Biochemist: The starting design is a 72-residue minibinder against a Methanobrevibacter protein of the orotidine 5'-phosphate decarboxylase / HUMPS family.

Target: GFVGSDSVQACLDMANKHGKELFLLTEMSHPGAKMFLQKNADEIAQMGVDMGITNYVAPATRLDRLSDIRNIVGKEAYIISPGVGKQGGDGKKTLEYSNAIIVGRSIYESENPKIACQNLIESLK

Starting binder: SLRLHLFFGDAVEEVDADDLSPEEVAEFIEEFFEKYPDFREEGRDAGGLNAPVVYITRDGARPFRGPRIVIV

In silico complex, binder last:
Amino acid sequence: GFVGSDSVQACLDMANKHGKELFLLTEMSHPGAKMFLQKNADEIAQMGVDMGITNYVAPATRLDRLSDIRNIVGKEAYIISPGVGKQGGDGKKTLEYSNAIIVGRSIYESENPKIACQNLIESLK
Amino acid sequence: SLRLHLFFGDAVEEVDADDLSPEEVAEFIEEFFEKYPDFREEGRDAGGLNAPVVYITRDGARPFRGPRIVIV
Repeated sequence: GFVGSDSVQACLDMANKHGKELFLLTEMSHPGAKMFLQKNADEIAQMGVDMGITNYVAPATRLDRLSDIRNIVGKEAYIISPGVGKQGGDGKKTLEYSNAIIVGRSIYESENPKIACQNLIESLK
Repeated sequence: SLRLHLFFGDAVEEVDADDLSPEEVAEFIEEFFEKYPDFREEGRDAGGLNAPVVYITRDGARPFRGPRIVIV
């Protein structure tokens, strides 16, 4: 695999050089061969903490996993979470553990993006 | 208690949802996508960071710089 602290550090250096913030992806999606070589989300999160990384991505689709990731990275870490809506995640409960949710596909893949957004916002209020 | 951040490429627009009705929020988002009519094509091709996305944060969350992130 290509995922390790040296590779992540190089990405961090590049992000900093270009004025970008690096977010460490903790939970695997399974679309490619490179992803199946990664260790489980808990070990990835701990590696990030050991490296001083403060920004993370953890999906909303398993709240117990999201809670576990929050406990590992600490209350001050910034977590963003995809997977609310069509992937079954609960937005209100996700925001109990995450700082932000990411919504893309349920809006731009919708036949009526305005209505999709209205429904999402209403469900969060 | 909700804040919306709209991102597409380098474009960023933000609004406090508490000050707006659901219809006003939807119109704000619709106007954003009308400025960038190729959002569906770029969303499918980009897979994430450069796709048009809505980030929703809770009260007290630190400022978020959306389109300037790299996920690894």

How does it sit?

Structural biologist: Every structure and binding effect here is computed, so none is an experimental result. Binder V54 and I56 pair backbones with target V103 and I101, while binder R68, V70 and V72 run along target E21 to L25. Between these stretches, binder F64 lies against target F23, Y78 and I80. The binder's helices meet target Y108, K114 and C117.

Biochemist: Does Y55W/I71G improve predicted binding?

Structural biologist: No, it's roughly neutral. On the binder's third strand, Y55 contacts target I102, and tryptophan also reaches F23, Y78 and I80. Near the binder's end, glycine gives up I71's contact with target V57. The gain and loss may cancel. The starting design remains the incumbent, the best so far and the basis for each new design.

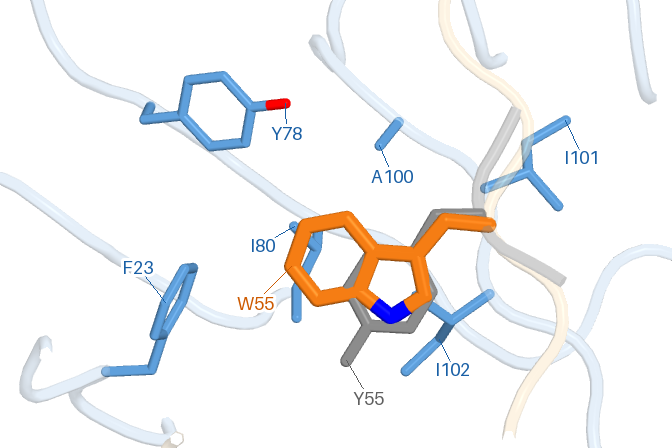
Y55W, with the old side chain gray, the new one orange, and target residues including F23, Y78, I80 and I102 blue. Each close-up shows one of several predicted models, with close polar atoms joined by dashes; the description keeps to bonds found in a majority of the models.

Biochemist: Would you expect A17D/I56S to destabilise the complex?

Structural biologist: Yes, it is likely destabilised. Binder A17 makes a backbone hydrogen bond to target K125, and I56 nestles against target I101, L120 and L124. The new design cannot be placed reliably. A small, polar serine plausibly suits that greasy patch poorly, but the aspartate may contribute.

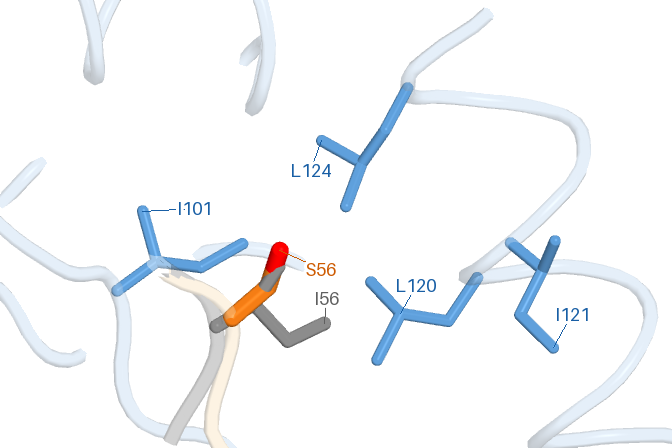
I56S beside target I101, L120, I121 and L124.

Biochemist: Does V54I make the binder less effective?

Structural biologist: No, it is predicted to be more effective. This strand residue keeps its backbone pairing with target V103, while its side chain moves from I107 to V103. Binder P22 and E23 also gain contacts with target I121 and Q118. Isoleucine may fill the space better while retaining the beta branching that strands favor. This becomes the incumbent.

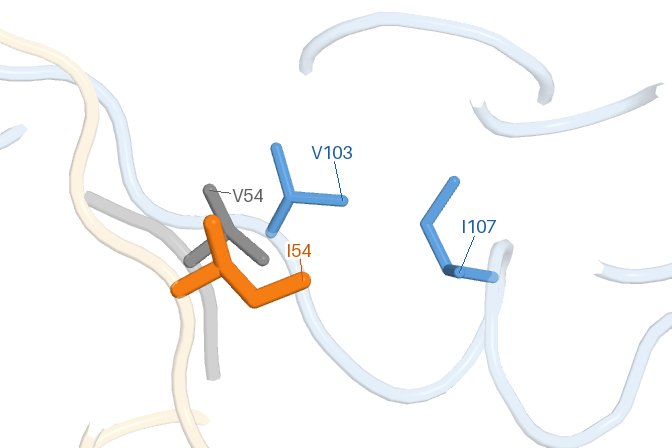
V54I beside target V103 and I107.

Biochemist: Estimate whether S21H/I54L improves, impairs or maintains binding.

Structural biologist: It likely impairs it. In the incumbent, loop residue S21 only grazes target K125, whereas I54 sits against V103. No trustworthy arrangement emerges for this design. Losing beta branching at 54 could matter, though the histidine cannot be excluded.

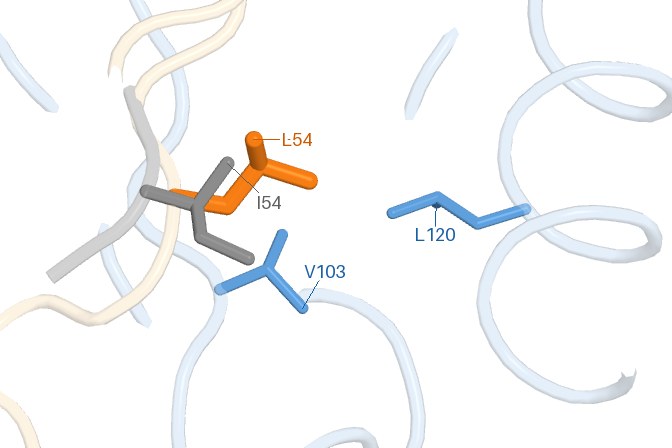
I54L beside target V103 and L120.

Biochemist: Does P52L/R62Y improve binding?

Structural biologist: No, predicted binding is worse. Both are binder loop positions: P52 touches target Y108, while R62 forms a salt bridge with target E21 and hydrogen bonds with N55 and Y78. Tyrosine lacks arginine's charge and may fit that polar site badly, but the new placement is too uncertain to tell.

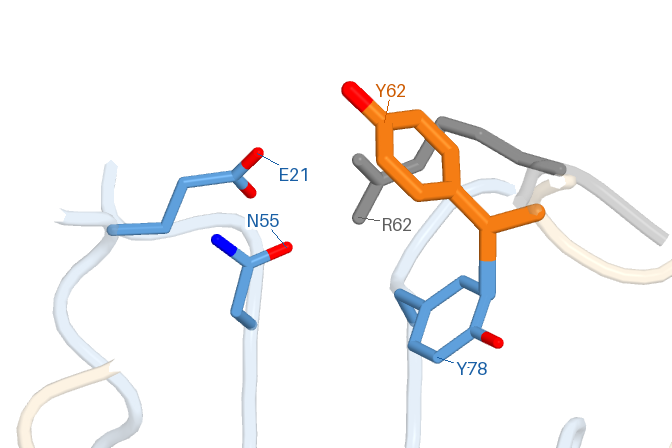
R62Y beside target E21, N55 and Y78.

Biochemist: Would you expect K35R/R58N to destabilise the complex?

Structural biologist: No, it is likely stabilised. Position 35, on the binder's first helix, has no lasting target contact either way. In the loop, R58 rests on target L95, whereas asparagine just brushes L95 and N99. Binder R40 gains a hydrogen bond to target Y108's backbone, but R62 loses its salt bridge. These contacts don't clearly explain the gain. Both changes carry forward.

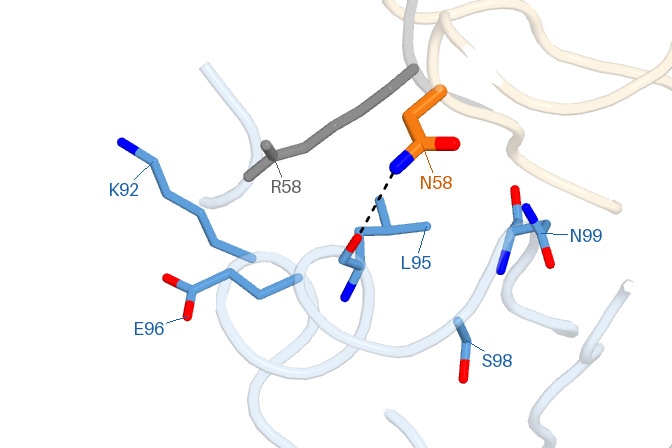
R58N near target L95, E96, S98 and N99.

Biochemist: Does F39W/N58R render the binder less effective?

Structural biologist: No, more effective in the prediction. On the binder's second helix, F39 touches target Y108, and the larger tryptophan spans I107, Y108 and P113. Restored R58 again rests on target L95. Binder R62 recovers its salt bridge, and R40 bonds to target S110's backbone. Broader nonpolar contact may help, though neither change is isolated. This is the new incumbent.

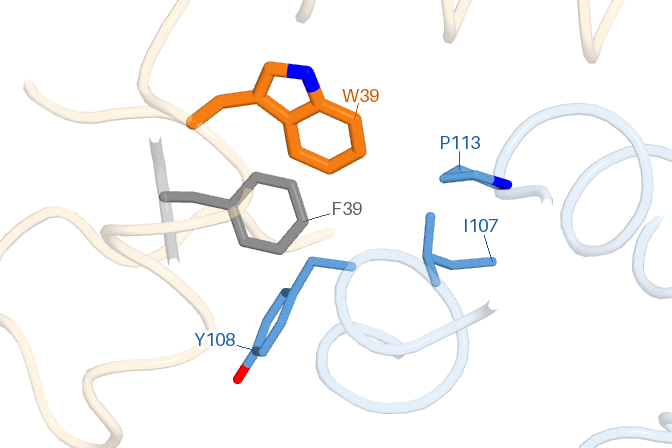
F39W beside target I107, Y108 and P113.

Biochemist: What is your estimate for R44K?

Structural biologist: It likely impairs binding severely. R44, on that same helix, lies against target Y108, while lysine finds no steady partner. Binder W39 and R40 also lose target P113, and R40 loses its bond to S110. Since the charge is unchanged, arginine's flat guanidinium group may be what helps seat this helix.

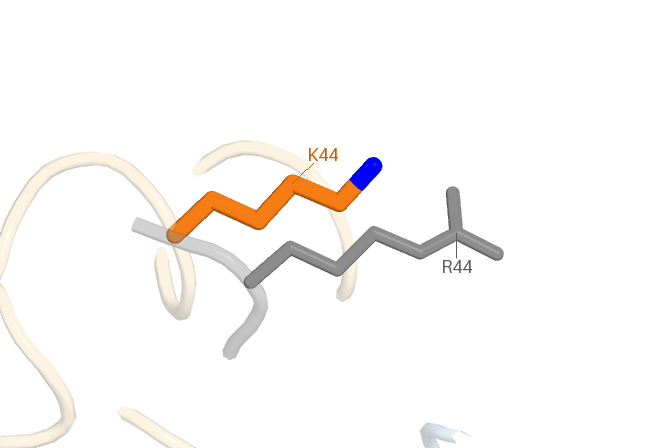
R44K, with the old binder laid onto the new pose and no target residue near enough to draw.

Biochemist: Does R68F improve binding?

Structural biologist: No, predicted binding is far worse. On the binder's fourth strand, R68 hydrogen-bonds to target G19's backbone and pairs with E21. Phenylalanine drops the G19 bond, touches A15 and pairs backbones with E21 and F23. Farther away, binder E27, W39 and R40 lose contacts with target K114, P113 and S110. The local contacts don't explain so large a drop.

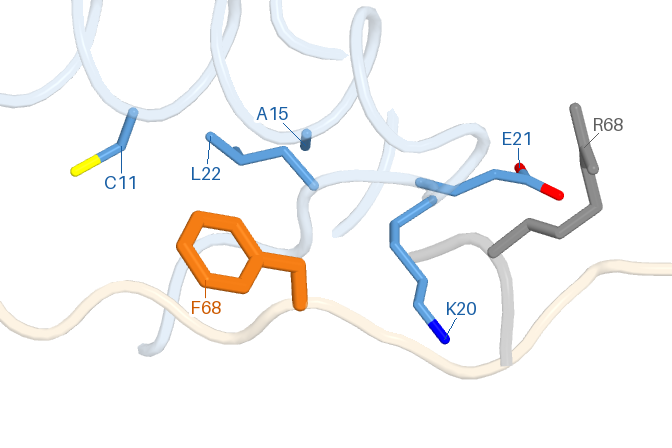
R68F near target C11, A15, E21 and L22, with the old binder laid onto the new pose.

Biochemist: Would you expect G47A/R68F to destabilise the complex?

Structural biologist: Yes, it is likely much less stable. Binder loop position 47 makes no steady target contact as either residue. F68 again gives up the bond to target G19, now settling among C11, A15 and L22. That patch suits a nonpolar ring, but binder W39 loses target P113 and R40 loses its bonds to Y108 and S110, which may outweigh the packing.

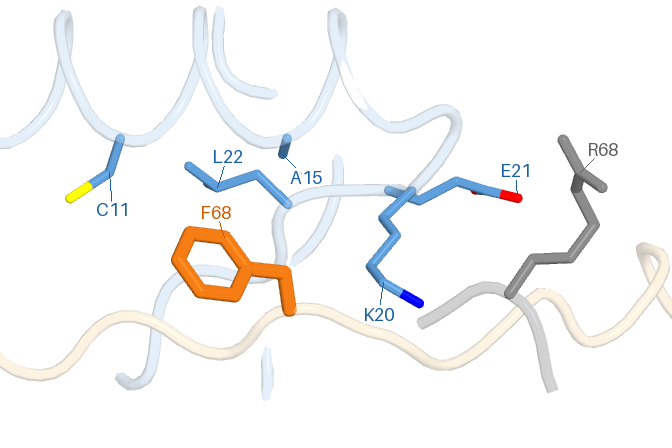
R68F near target C11, A15 and L22, with the old binder superposed on the new pose.

Biochemist: Does A17L/G43N/R68F make the binder less effective?

Structural biologist: No, it is predicted to be more effective. L17 keeps the backbone bond to target K125 and adds contact with I121. On the second helix, N43 loses glycine's backbone bond to target Y108. F68 trades target G19 for C11, A15 and pairing with F23. The binder shifts, and I54 gains a backbone bond with target G104. Since R68F alone fares badly, its value seems to depend on one or both companions. All three enter the incumbent.

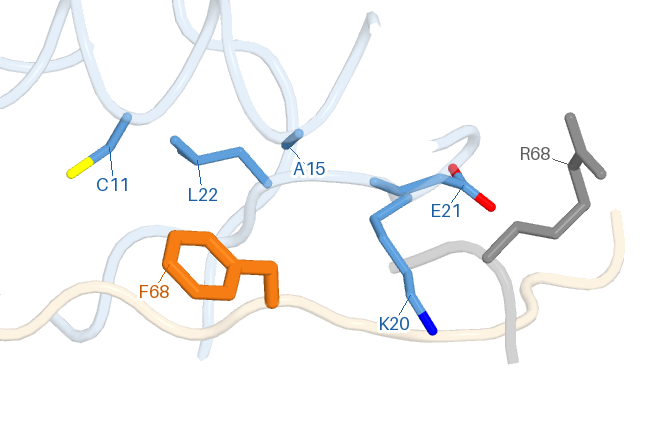
R68F beside target C11, A15, K20 and E21, with the old binder overlaid on the new pose.

Biochemist: Estimate whether V72A improves, impairs or maintains binding.

Structural biologist: It likely impairs it. The binder's terminal valine touches target M47, while alanine meets L25 instead. Nearby, binder F68 leaves target C11 and A15 for E21 and F23. In this setting, the smaller side chain may let the adjoining strand settle less favorably.

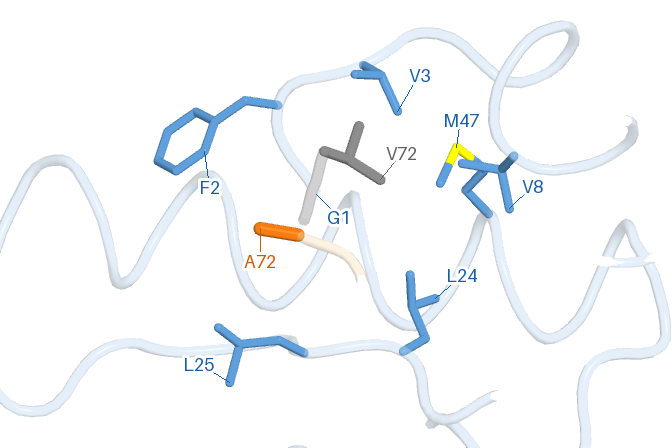
V72A among target residues including V8, L24, L25 and M47.

Biochemist: Does E30F/F64P improve binding?

Structural biologist: No, modelled binding is far worse. On the first helix, F30 replaces a salt bridge to target K114 with packing against P113 and K114. In the loop, P64 keeps target F23, Y78 and I80 but loses I102. Binder I54 also loses target G104. Either the missing charge pair or the smaller, more rigid proline could be responsible.

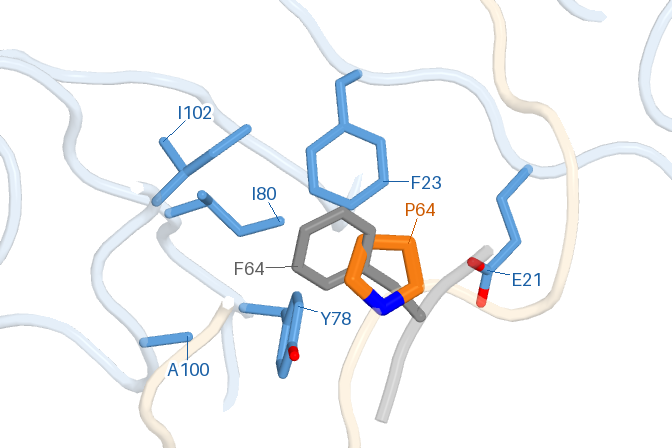
F64P beside target F23, Y78, I80 and I102.

Biochemist: Would you expect L17I/E30Y/R40V to destabilise the complex?

Structural biologist: Yes, it is likely destabilised substantially. I17 retains the backbone bond to target K125 but loses I121. Y30 forfeits the salt bridge to target K114, and V40 the hydrogen bond to Y108. Binder E27 picks up K114, apparently without making up the difference. Each change removes something, so the blame cannot be divided.

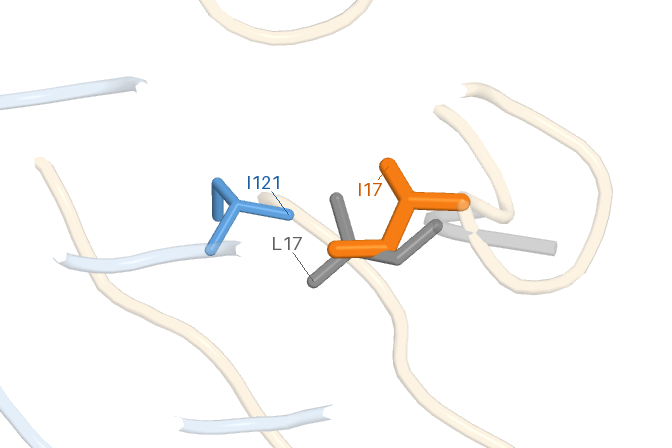
L17I beside target I121.

Biochemist: Does A26L render the binder less effective?

Structural biologist: No, it is predicted to be about equally effective. On the first helix, alanine already meets target K114 and C117, and leucine adds P113. However, binder L17 and L20 lose their backbone bonds to target K125, perhaps offsetting the added contact. The incumbent keeps alanine.

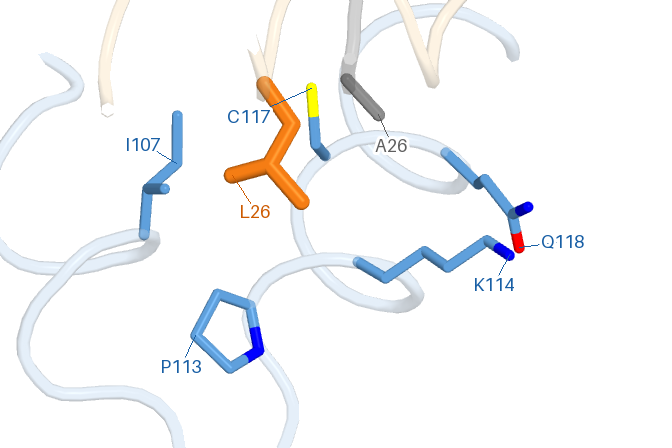
A26L near target P113, K114 and C117.

Biochemist: What is your estimate for V12A/F33A/V72A?

Structural biologist: It likely maintains binding. Position 12, on the binder's second strand, has no steady target contact, and trimming F33 on the first helix removes only a glancing touch with target Y108. Residue 72 moves from target M47 to I44, and binder P52 and I54 gain contact with Y108. The cost of V72A therefore seems to depend on context. The incumbent stands.

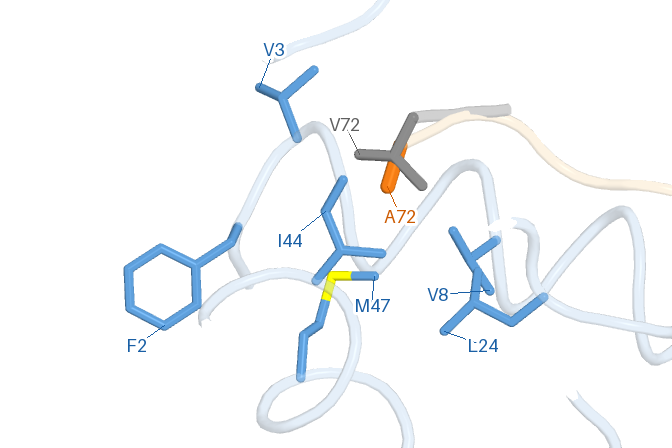
V72A among target residues including L24, I44 and M47.

Biochemist: Does L17M/R65I improve binding?

Structural biologist: No, it is expected to bind far worse. Methionine still touches target I121 but loses the backbone bond to K125. In another binder loop, I65 loses arginine's backbone bond to target E21 and finds no replacement. Binder I54 also loses its bond to target G104. Either side chain may be disturbing how the backbone lies.

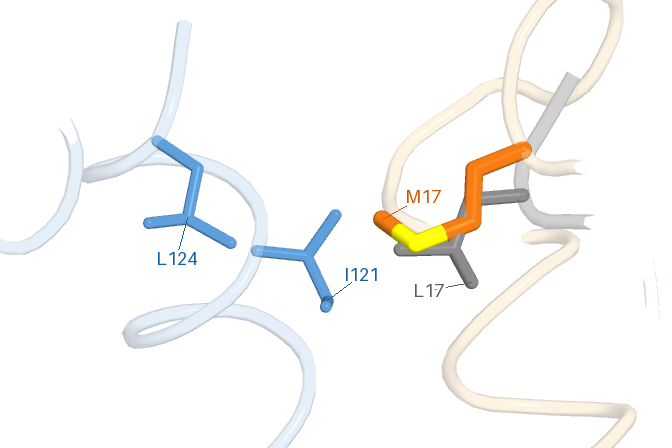
L17M beside target I121 and L124.

Biochemist: Would you expect P52L alone to destabilise the complex?

Structural biologist: No, stability likely stays about the same. Proline and leucine both just skim target Y108, and binder N50 gains a hydrogen bond to it. This tolerance hints that R62Y is the costly part of P52L/R62Y, although the surrounding sequence differs. The incumbent keeps proline.

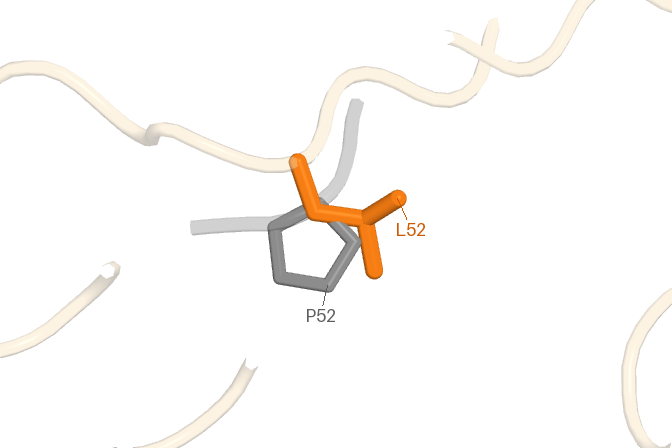
P52L, with no target residue near enough to draw.

Biochemist: Which design is best overall?

Structural biologist: The one carrying A17L/K35R/F39W/G43N/V54I/R68F. It is predicted to bind far better than the start, with a confidently modelled interface.

Its sequence: SLRLHLFFGDAVEEVDLDDLSPEEVAEFIEEFFERYPDWREENRDAGGLNAPVIYITRDGARPFRGPFIVIV

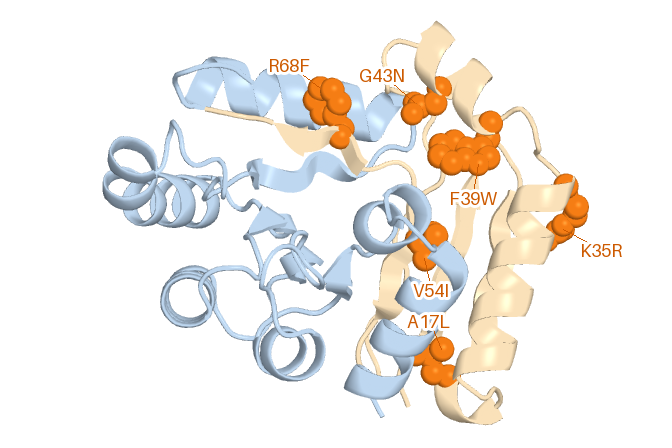
The whole final complex, with the target pale blue, the binder pale orange and side chains that differ from the start as orange spheres.

Biochemist: So what does this target want from a binder?

Structural biologist: The predictions favor binder strands that pair with target I101 to G104 and E21 to L25, backed by nonpolar side chains. On the binder, that means isoleucine at 54, the only improvement isolated to a single change, with I56, Y55 and the loop ring of F64 covering nearby hydrophobic surface. V70 and V72 serve the other strand. Phenylalanine at 68 is favored only alongside A17L/G43N.

Around that core, the favored binder has leucine at 17 against target I121 and tryptophan at 39 against Y108. It offers E30 to target K114, R62 to E21, and R40 and R58 to exposed backbone.

The predictions argue against lysine at 44, and against R68F or V72A alone. From combined changes, they more tentatively disfavor serine at 56, leucine at 54, proline at 64, aromatics at 30 or 62, and swapping out L17, R40 or R65. Extra bulk at 26 or 52 brings no predicted gain, so judge each added contact alongside what the rest of the interface gives up.